Engineer: The target is a prophage protein from Paenibacillus: MKKRGLTCEIPNERGRFLGDLLQPFDTAAYDWYNGGEEAYFCNEEIITDPLFPNQLFDMDGVVLKDIVENNEYYIIFADLKAFPKGTKVVNVQTYEEYVKSDCQFVLIIVDCVYAAVYCKDQDKLAELYLNAQSQGYSNVQYTTDENDFRTRLSAW

The starting design is an 86-residue minibinder: GPKFRLPTKEEAEKIAREYPEEVKEARKVYDALQANPNLTKAERQALIQKVFDAFKEAGFEFPEEVVGDNPGAKAAVFNKLAPLAR

Predicted complex (target, then binder):
């Protein structure tokens, strides 16, 4: 597998960057592992409410899509992994586990800014890449077998 | 849940002008975190906390509503400051 995913730097600002990054992906068609997050609704200047307050590790993609597309929030960490409906949602923690599993897509954000995406569908990955560029994010780069030194697919 | 606000661009720039050595230390930690994507969240938070310890030792106290005891707010402030190193 030559292209694994992409990395980019999102703005360190309130916004809709989960929904924006996911725009080409059919989020609602999957079940999602929620690996934990520090992300908060931004209703006013004071940031208080967690983005996923009642979501454990297994979230319907329709719920995820609604939350990330219809709200404004600030992201510090996020850990989201997509599985085809009807398959078991599990926390894949390494690239090797991801490859061997039913997981089709991984989105990790760390330290407010650094986004890492993995996507098995190569046509969709190309759409995600072009979308990240069109959003004006910094340092949009494909990850490959040759340049990806990440061994952990976890925000933890 | 935690209550905090993001520091303004002006606040961050003022801190970087007044505490340049502490912001340079923040930048070193920032570069180290970027270079090692395999650190855990706890390890990253501990490195970020060392930056806040350096500010405290220099006599700077962040407004409570910006940082408080919230590791997430500390990460937010850290990521606003570290790129401002000169």
């Amino acid at each position: 597998m030559k292209k694994r995913g992409l990395t980019c730097e999102i703005p360190n600002e309130r916004g809709r960057f989960l929904g924006d990054l996911l725009q080409p992906f059919d989020t609602a068609a999957y079940d999602w592992y929620n690996g934990g997050e520090e992300a908060y609704f931004c209703n006013e200047e004071i940031i208080t409410d967690p983005l996923f307050p009642n979501q454990l590790f297994d979230m319907d993609g329709v719920v995820l899509k609604d939350i990330v597309e219809n709200n404004e929030y600030y992201i510090i960490f996020a850990d989201l992994k997509a599985f085809p409906k009807g398959t078991k949602v599990v926390n894949v923690q390494t690239y090797e586990e991801y490859v061997k599993s039913d997981c089709q897509f991984v989105l990790i954000i760390v330290d407010c800014v650094y986004a890492a995406v993995y996507c098995k569908d190569q046509d969709k990955l190309a759409e995600l890449y072009l979308n990240a560029q069109s959003q004006g994010y910094s340092n949009v780069q494909y990850t490959t077998d040759e340049n990806d030194f990440r061994t952990r697919l976890s925000a933890w | 849940g935690p209550k905090f606000r993001l520091p303004t661009k002006e606040e961050a720039e003022k801190i970087a002008r007044e505490y340049p050595e502490e912001v340079k230390e923040a930048r070193k930690v920032y570069d180290a975190l970027q270079a090692n994507p395999n650190l855990t969240k706890a390890e990253r938070q501990a490195l970020i906390q060392k930056v806040f310890d350096a500010f405290k030792e220099a006599g700077f106290e962040f407004p409570e509503e910006v940082v408080g005891d919230n590791p997430g707010a500390k990460a937010a402030v850290f990521n606003k400051l570290a790129p401002l190193a000169r």

Where do they meet?

Analyst: The site spans target strands bearing Y40, I47, Y74, F77 and Y114, and loops around N12, D111 and F149 to W156. The binder meets it with its N-terminal loop, helices 2 to 4, and the loop after helix 2. All structures and binding outcomes here are computed, not measured.

Engineer: The first round swaps two binder loop residues, K3S and P37W. What happens?

Analyst: The pair is predicted to impair binding. Serine keeps lysine's contact with target T48 but loses I46. Proline rests against target R150 and makes a backbone hydrogen bond to it, whereas tryptophan only grazes it. Either loss could matter.

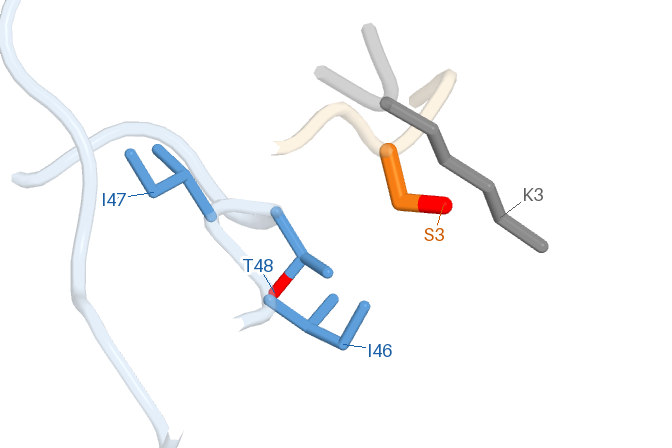
K3S near target I46, I47 and T48, with the old side chain gray, the new one orange and target residues blue. Here and below, any dashes link polar atoms that lie close in one sampled model; the description keeps to bonds found in a majority of the models.

Engineer: What about R5K in the N-terminal loop, with Q34T in helix 2?

Analyst: Predicted binding is impaired. Position 5 shifts from target E45 to I46. Threonine still touches target Y114 but loses glutamine's hydrogen bond, perhaps through its shorter reach.

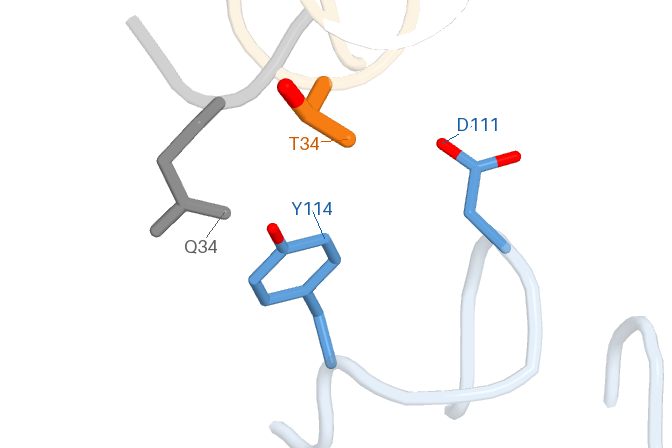
Q34T beside target D111 and Y114.

Engineer: And Q34Y, with N38Q in the following loop?

Analyst: Together they impair modelled binding. Binder Q34 hydrogen-bonds to target Y114, and N38 to the target backbone at F149, T151 and R152. The variant cannot be placed reliably, so its contacts are unknown.

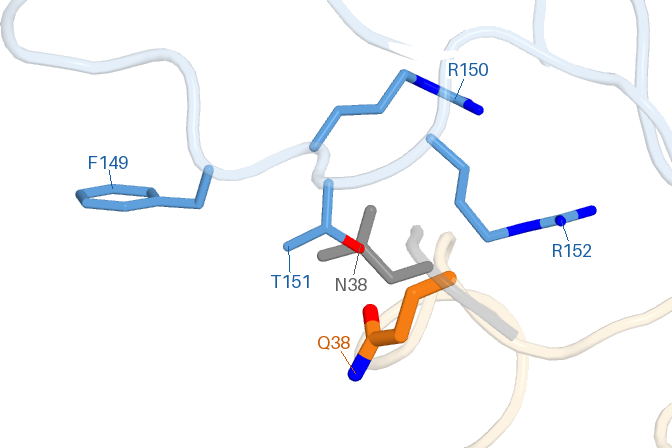
N38Q with target F149, R150, T151 and R152.

Engineer: How does A76L in helix 4 fare?

Analyst: It is expected to impair binding. Alanine sits against target Y74, where leucine may lack room, though the new binding geometry is too uncertain to confirm that.

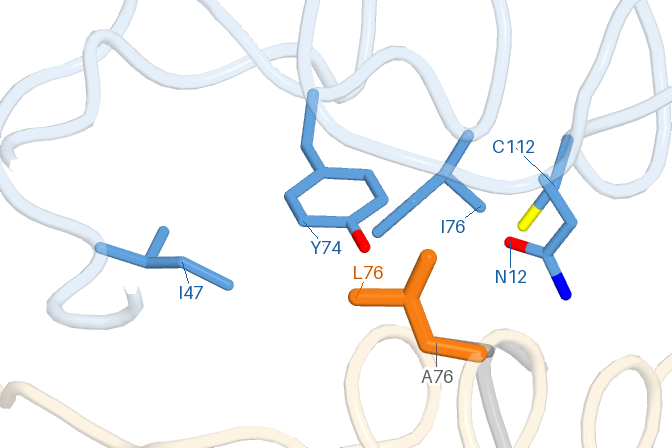
A76L among target N12, I47, Y74, I76 and C112.

Engineer: What does K41I do in helix 3?

Analyst: Predicted binding holds about level. Isoleucine gives up the salt bridge to target E38, keeps F77 and W156, and adds A155. Nonpolar contact may make up for the lost charge pair.

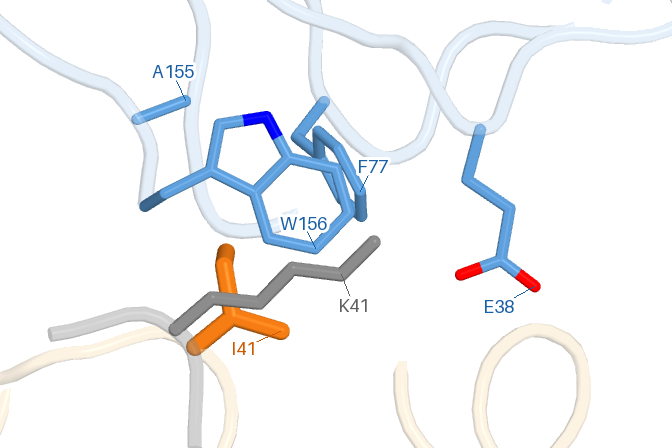
K41I with target E38, F77, A155 and W156.

Engineer: Next, G1M at the N-terminus and V77I in helix 4?

Analyst: They make little difference to computed binding. Glycine only brushes target T48, while methionine lies against Y40 and P50, without evident benefit. Binder position 77 has no lasting target contact either way.

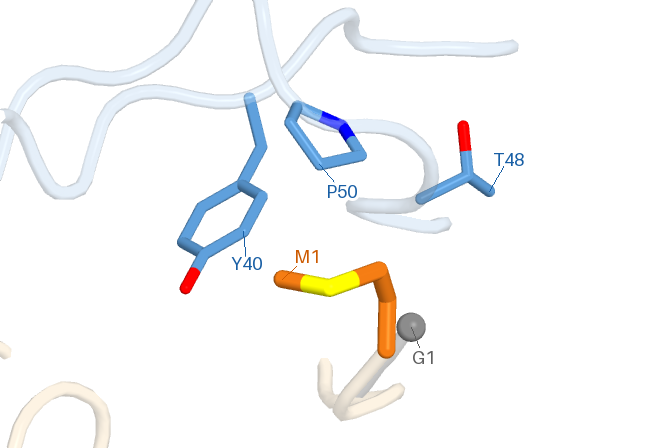
G1M near target Y40, T48 and P50.

Engineer: And the loop swap P37Q, with P71R in helix 4?

Analyst: The prediction is essentially unchanged. Glutamine loses proline's backbone hydrogen bond to target R150, and neither residue at binder position 71 engages the target steadily. Binder N38 gains a backbone hydrogen bond to target R152, which may compensate. The starting sequence remains the working design.

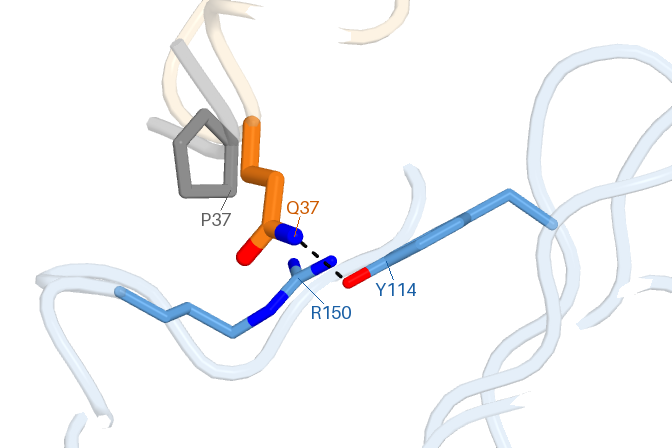
P37Q beside target Y114 and R150.

Engineer: What comes of Y30R in helix 2?

Analyst: This swap is predicted to improve binding and enters the working design. Tyrosine touches and hydrogen-bonds to target Y114, whereas arginine hardly reaches it, and binder N38 stops resting against target R150. These contacts don't explain the gain.

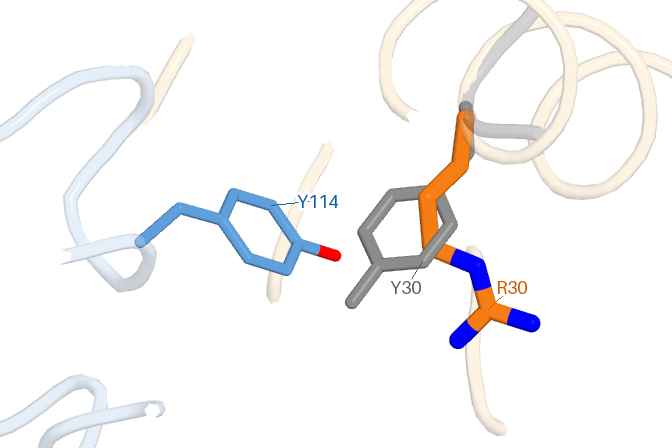
Y30R next to target Y114.

Engineer: From there, F4D in the N-terminal loop and I48N in helix 3?

Analyst: Modelled binding is severely impaired, and no dependable arrangement emerges. Beforehand, binder F4 lies against target I47 and pairs with its backbone, while binder I48 just skims target D111. Putting a charge against a hydrophobic strand is plausibly costly, but I48N could also contribute.

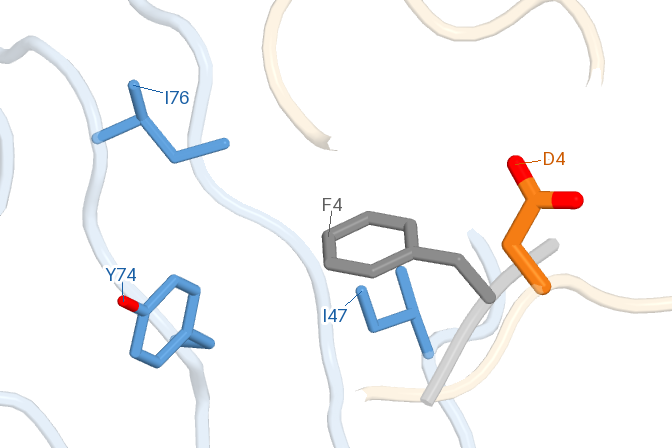
F4D with target I47, Y74 and I76.

Engineer: How about R44K, also in helix 3?

Analyst: It greatly impairs predicted binding. Both residues form a salt bridge with target D111, although binder P37 loses its packing against target R150. Charge alone seems insufficient. Arginine's broad, flat guanidinium group may fit better, but the contacts hardly explain so large a drop.

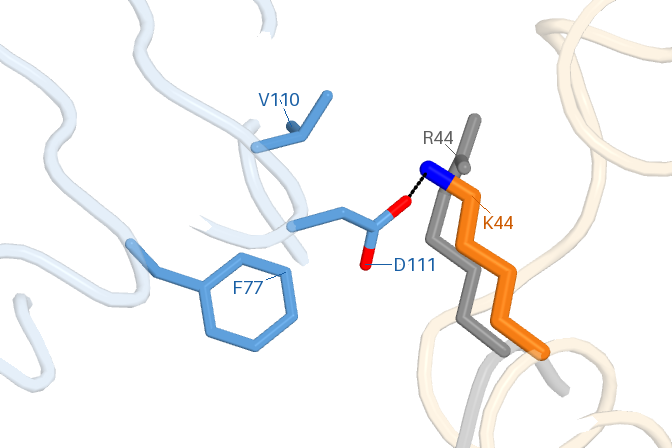
R44K near target F77, V110 and D111.

Engineer: And L6F in the N-terminal loop?

Analyst: Binding is predicted to be impaired. Both side chains touch target I47 and Y74, so the contacts offer no clear cause. The larger, rigid ring may fit less comfortably.

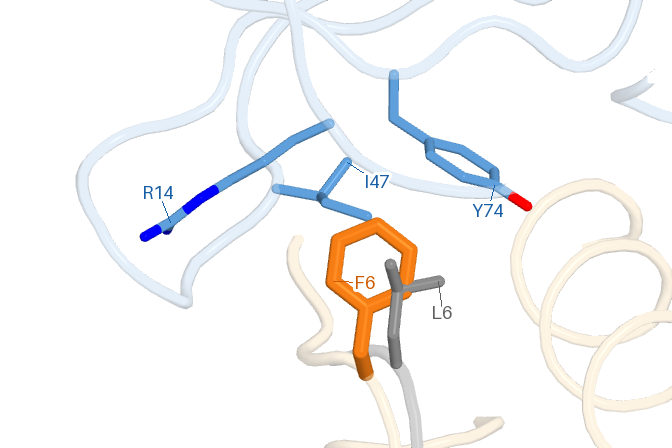
L6F beside target R14, I47 and Y74.

Engineer: What if G1M is paired with K41M?

Analyst: That round improves computed binding, and both swaps join Y30R in the working design. Binder M1 has no stable target contact here. M41 drops the salt bridge to target E38, keeps W156, and gains F77 and a backbone hydrogen bond with W156. Flexible, nonpolar methionine may suit those aromatic rings, though neither swap is tested alone. Binder F4 meanwhile loses its backbone bond to target I47.

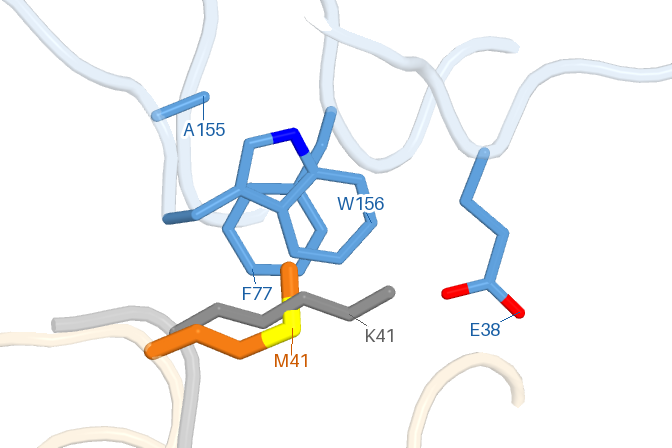
K41M among target E38, F77, A155 and W156.

Engineer: Then P2V in the N-terminal loop, with N79Q in helix 4?

Analyst: Predicted binding improves greatly, so the working design takes both. Valine only brushes target I47 and T48, where proline has no steady contact. Glutamine keeps asparagine's hydrogen bond to the target D111 backbone and its contact with V113, and adds N12, C112 and Y114. Its extra methylene may help fill that space, but the credit belongs to the pair.

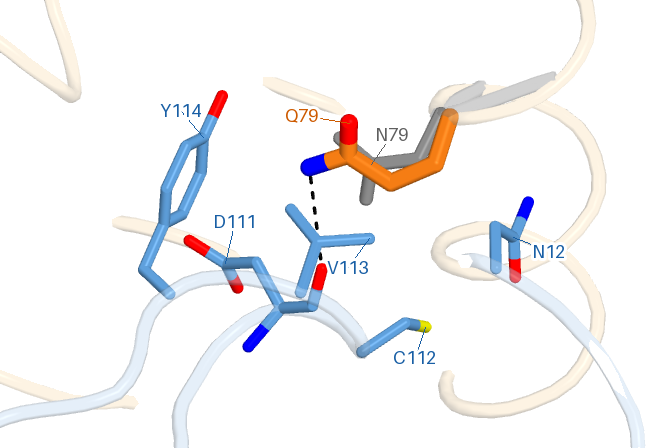
N79Q with target N12, D111, C112, V113 and Y114.

Engineer: What follows from the loop swaps V2M and N38Y?

Analyst: They are expected to impair binding sharply. Position 2 stays in marginal contact. N38 hydrogen-bonds to the target backbone at F149, T151 and R152, and to the T151 side chain, while tyrosine manages only a backbone bond to R152. Losing that compact polar network is the likelier cause.

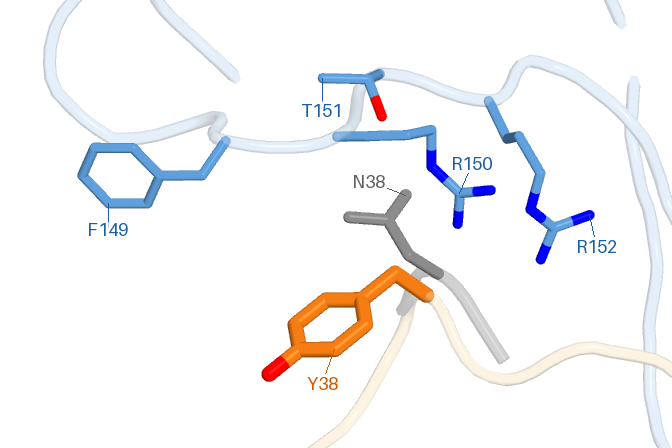
N38Y beside target F149, R150, T151 and R152.

Engineer: And K3R in the N-terminal loop, with K80R in helix 4?

Analyst: Modelled binding stays about the same. Position 3 moves its faint contact from target I47 to T48. Position 80 trades a hydrogen bond to the target N12 backbone for a salt bridge with E13, possibly an even exchange. Neither swap is kept.

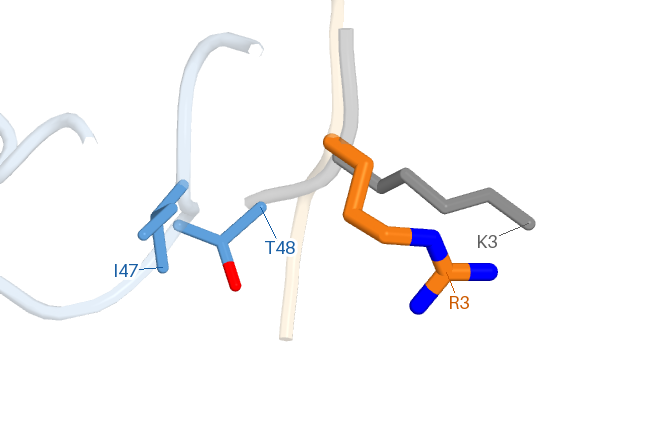
K3R near target I47 and T48.

Engineer: What about M41H in helix 3?

Analyst: There is no appreciable change in predicted binding, so methionine stays. Histidine preserves the contacts with target F77 and W156, including the backbone bond, and adds a hydrogen bond to E38. Engaging E38 therefore looks optional.

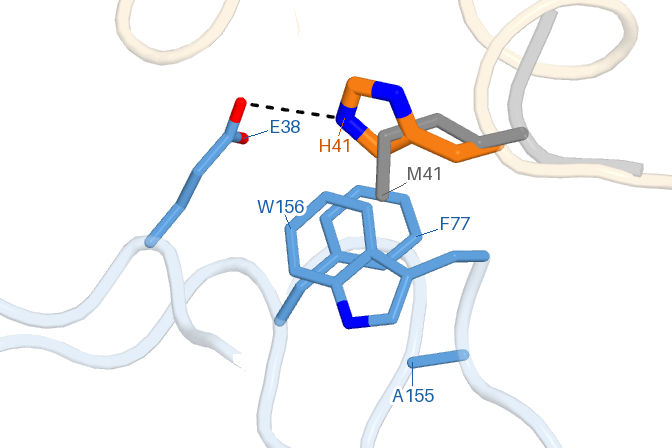
M41H with target E38, F77, A155 and W156.

Engineer: Which design comes out best overall?

Analyst: The one carrying G1M, P2V, Y30R, K41M and N79Q, with a confidently modelled interface and predicted binding far better than at the start: MVKFRLPTKEEAEKIAREYPEEVKEARKVRDALQANPNLTMAERQALIQKVFDAFKEAGFEFPEEVVGDNPGAKAAVFQKLAPLAR

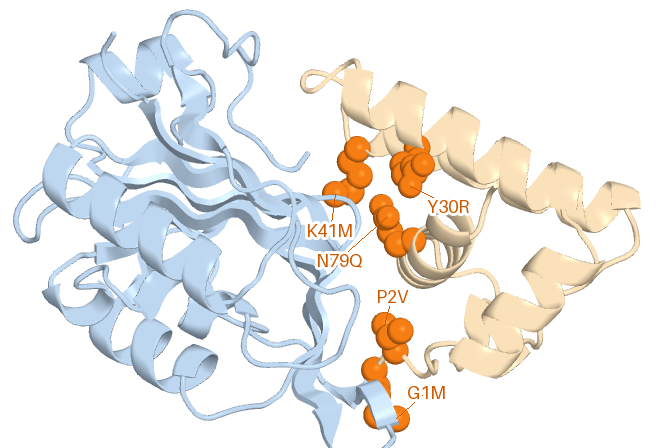
The final complex, with the target pale blue, the binder pale orange and side chains that differ from the start as orange spheres.

Engineer: So what does this target want from a binder?

Analyst: The predictions favor asparagine at binder position 38 to hydrogen-bond with the target's F149 to R152 loop, arginine at 44 against target D111, and glutamine at 79 reaching target N12 and D111 to Y114. They also favor hydrophobic F4 and L6 near target Y74, and a small residue at 76. The evidence for positions 4, 38 and 79 comes only from paired swaps.

Binder position 41 appears to need a side chain that can lie against target F77 and W156, with charge optional. Arginine is favored over tyrosine at 30, for unclear reasons.

The predictions argue against lysine at 44 and extra bulk at 6 or 76 and, less directly, against a negative charge at 4 or larger residues at 38.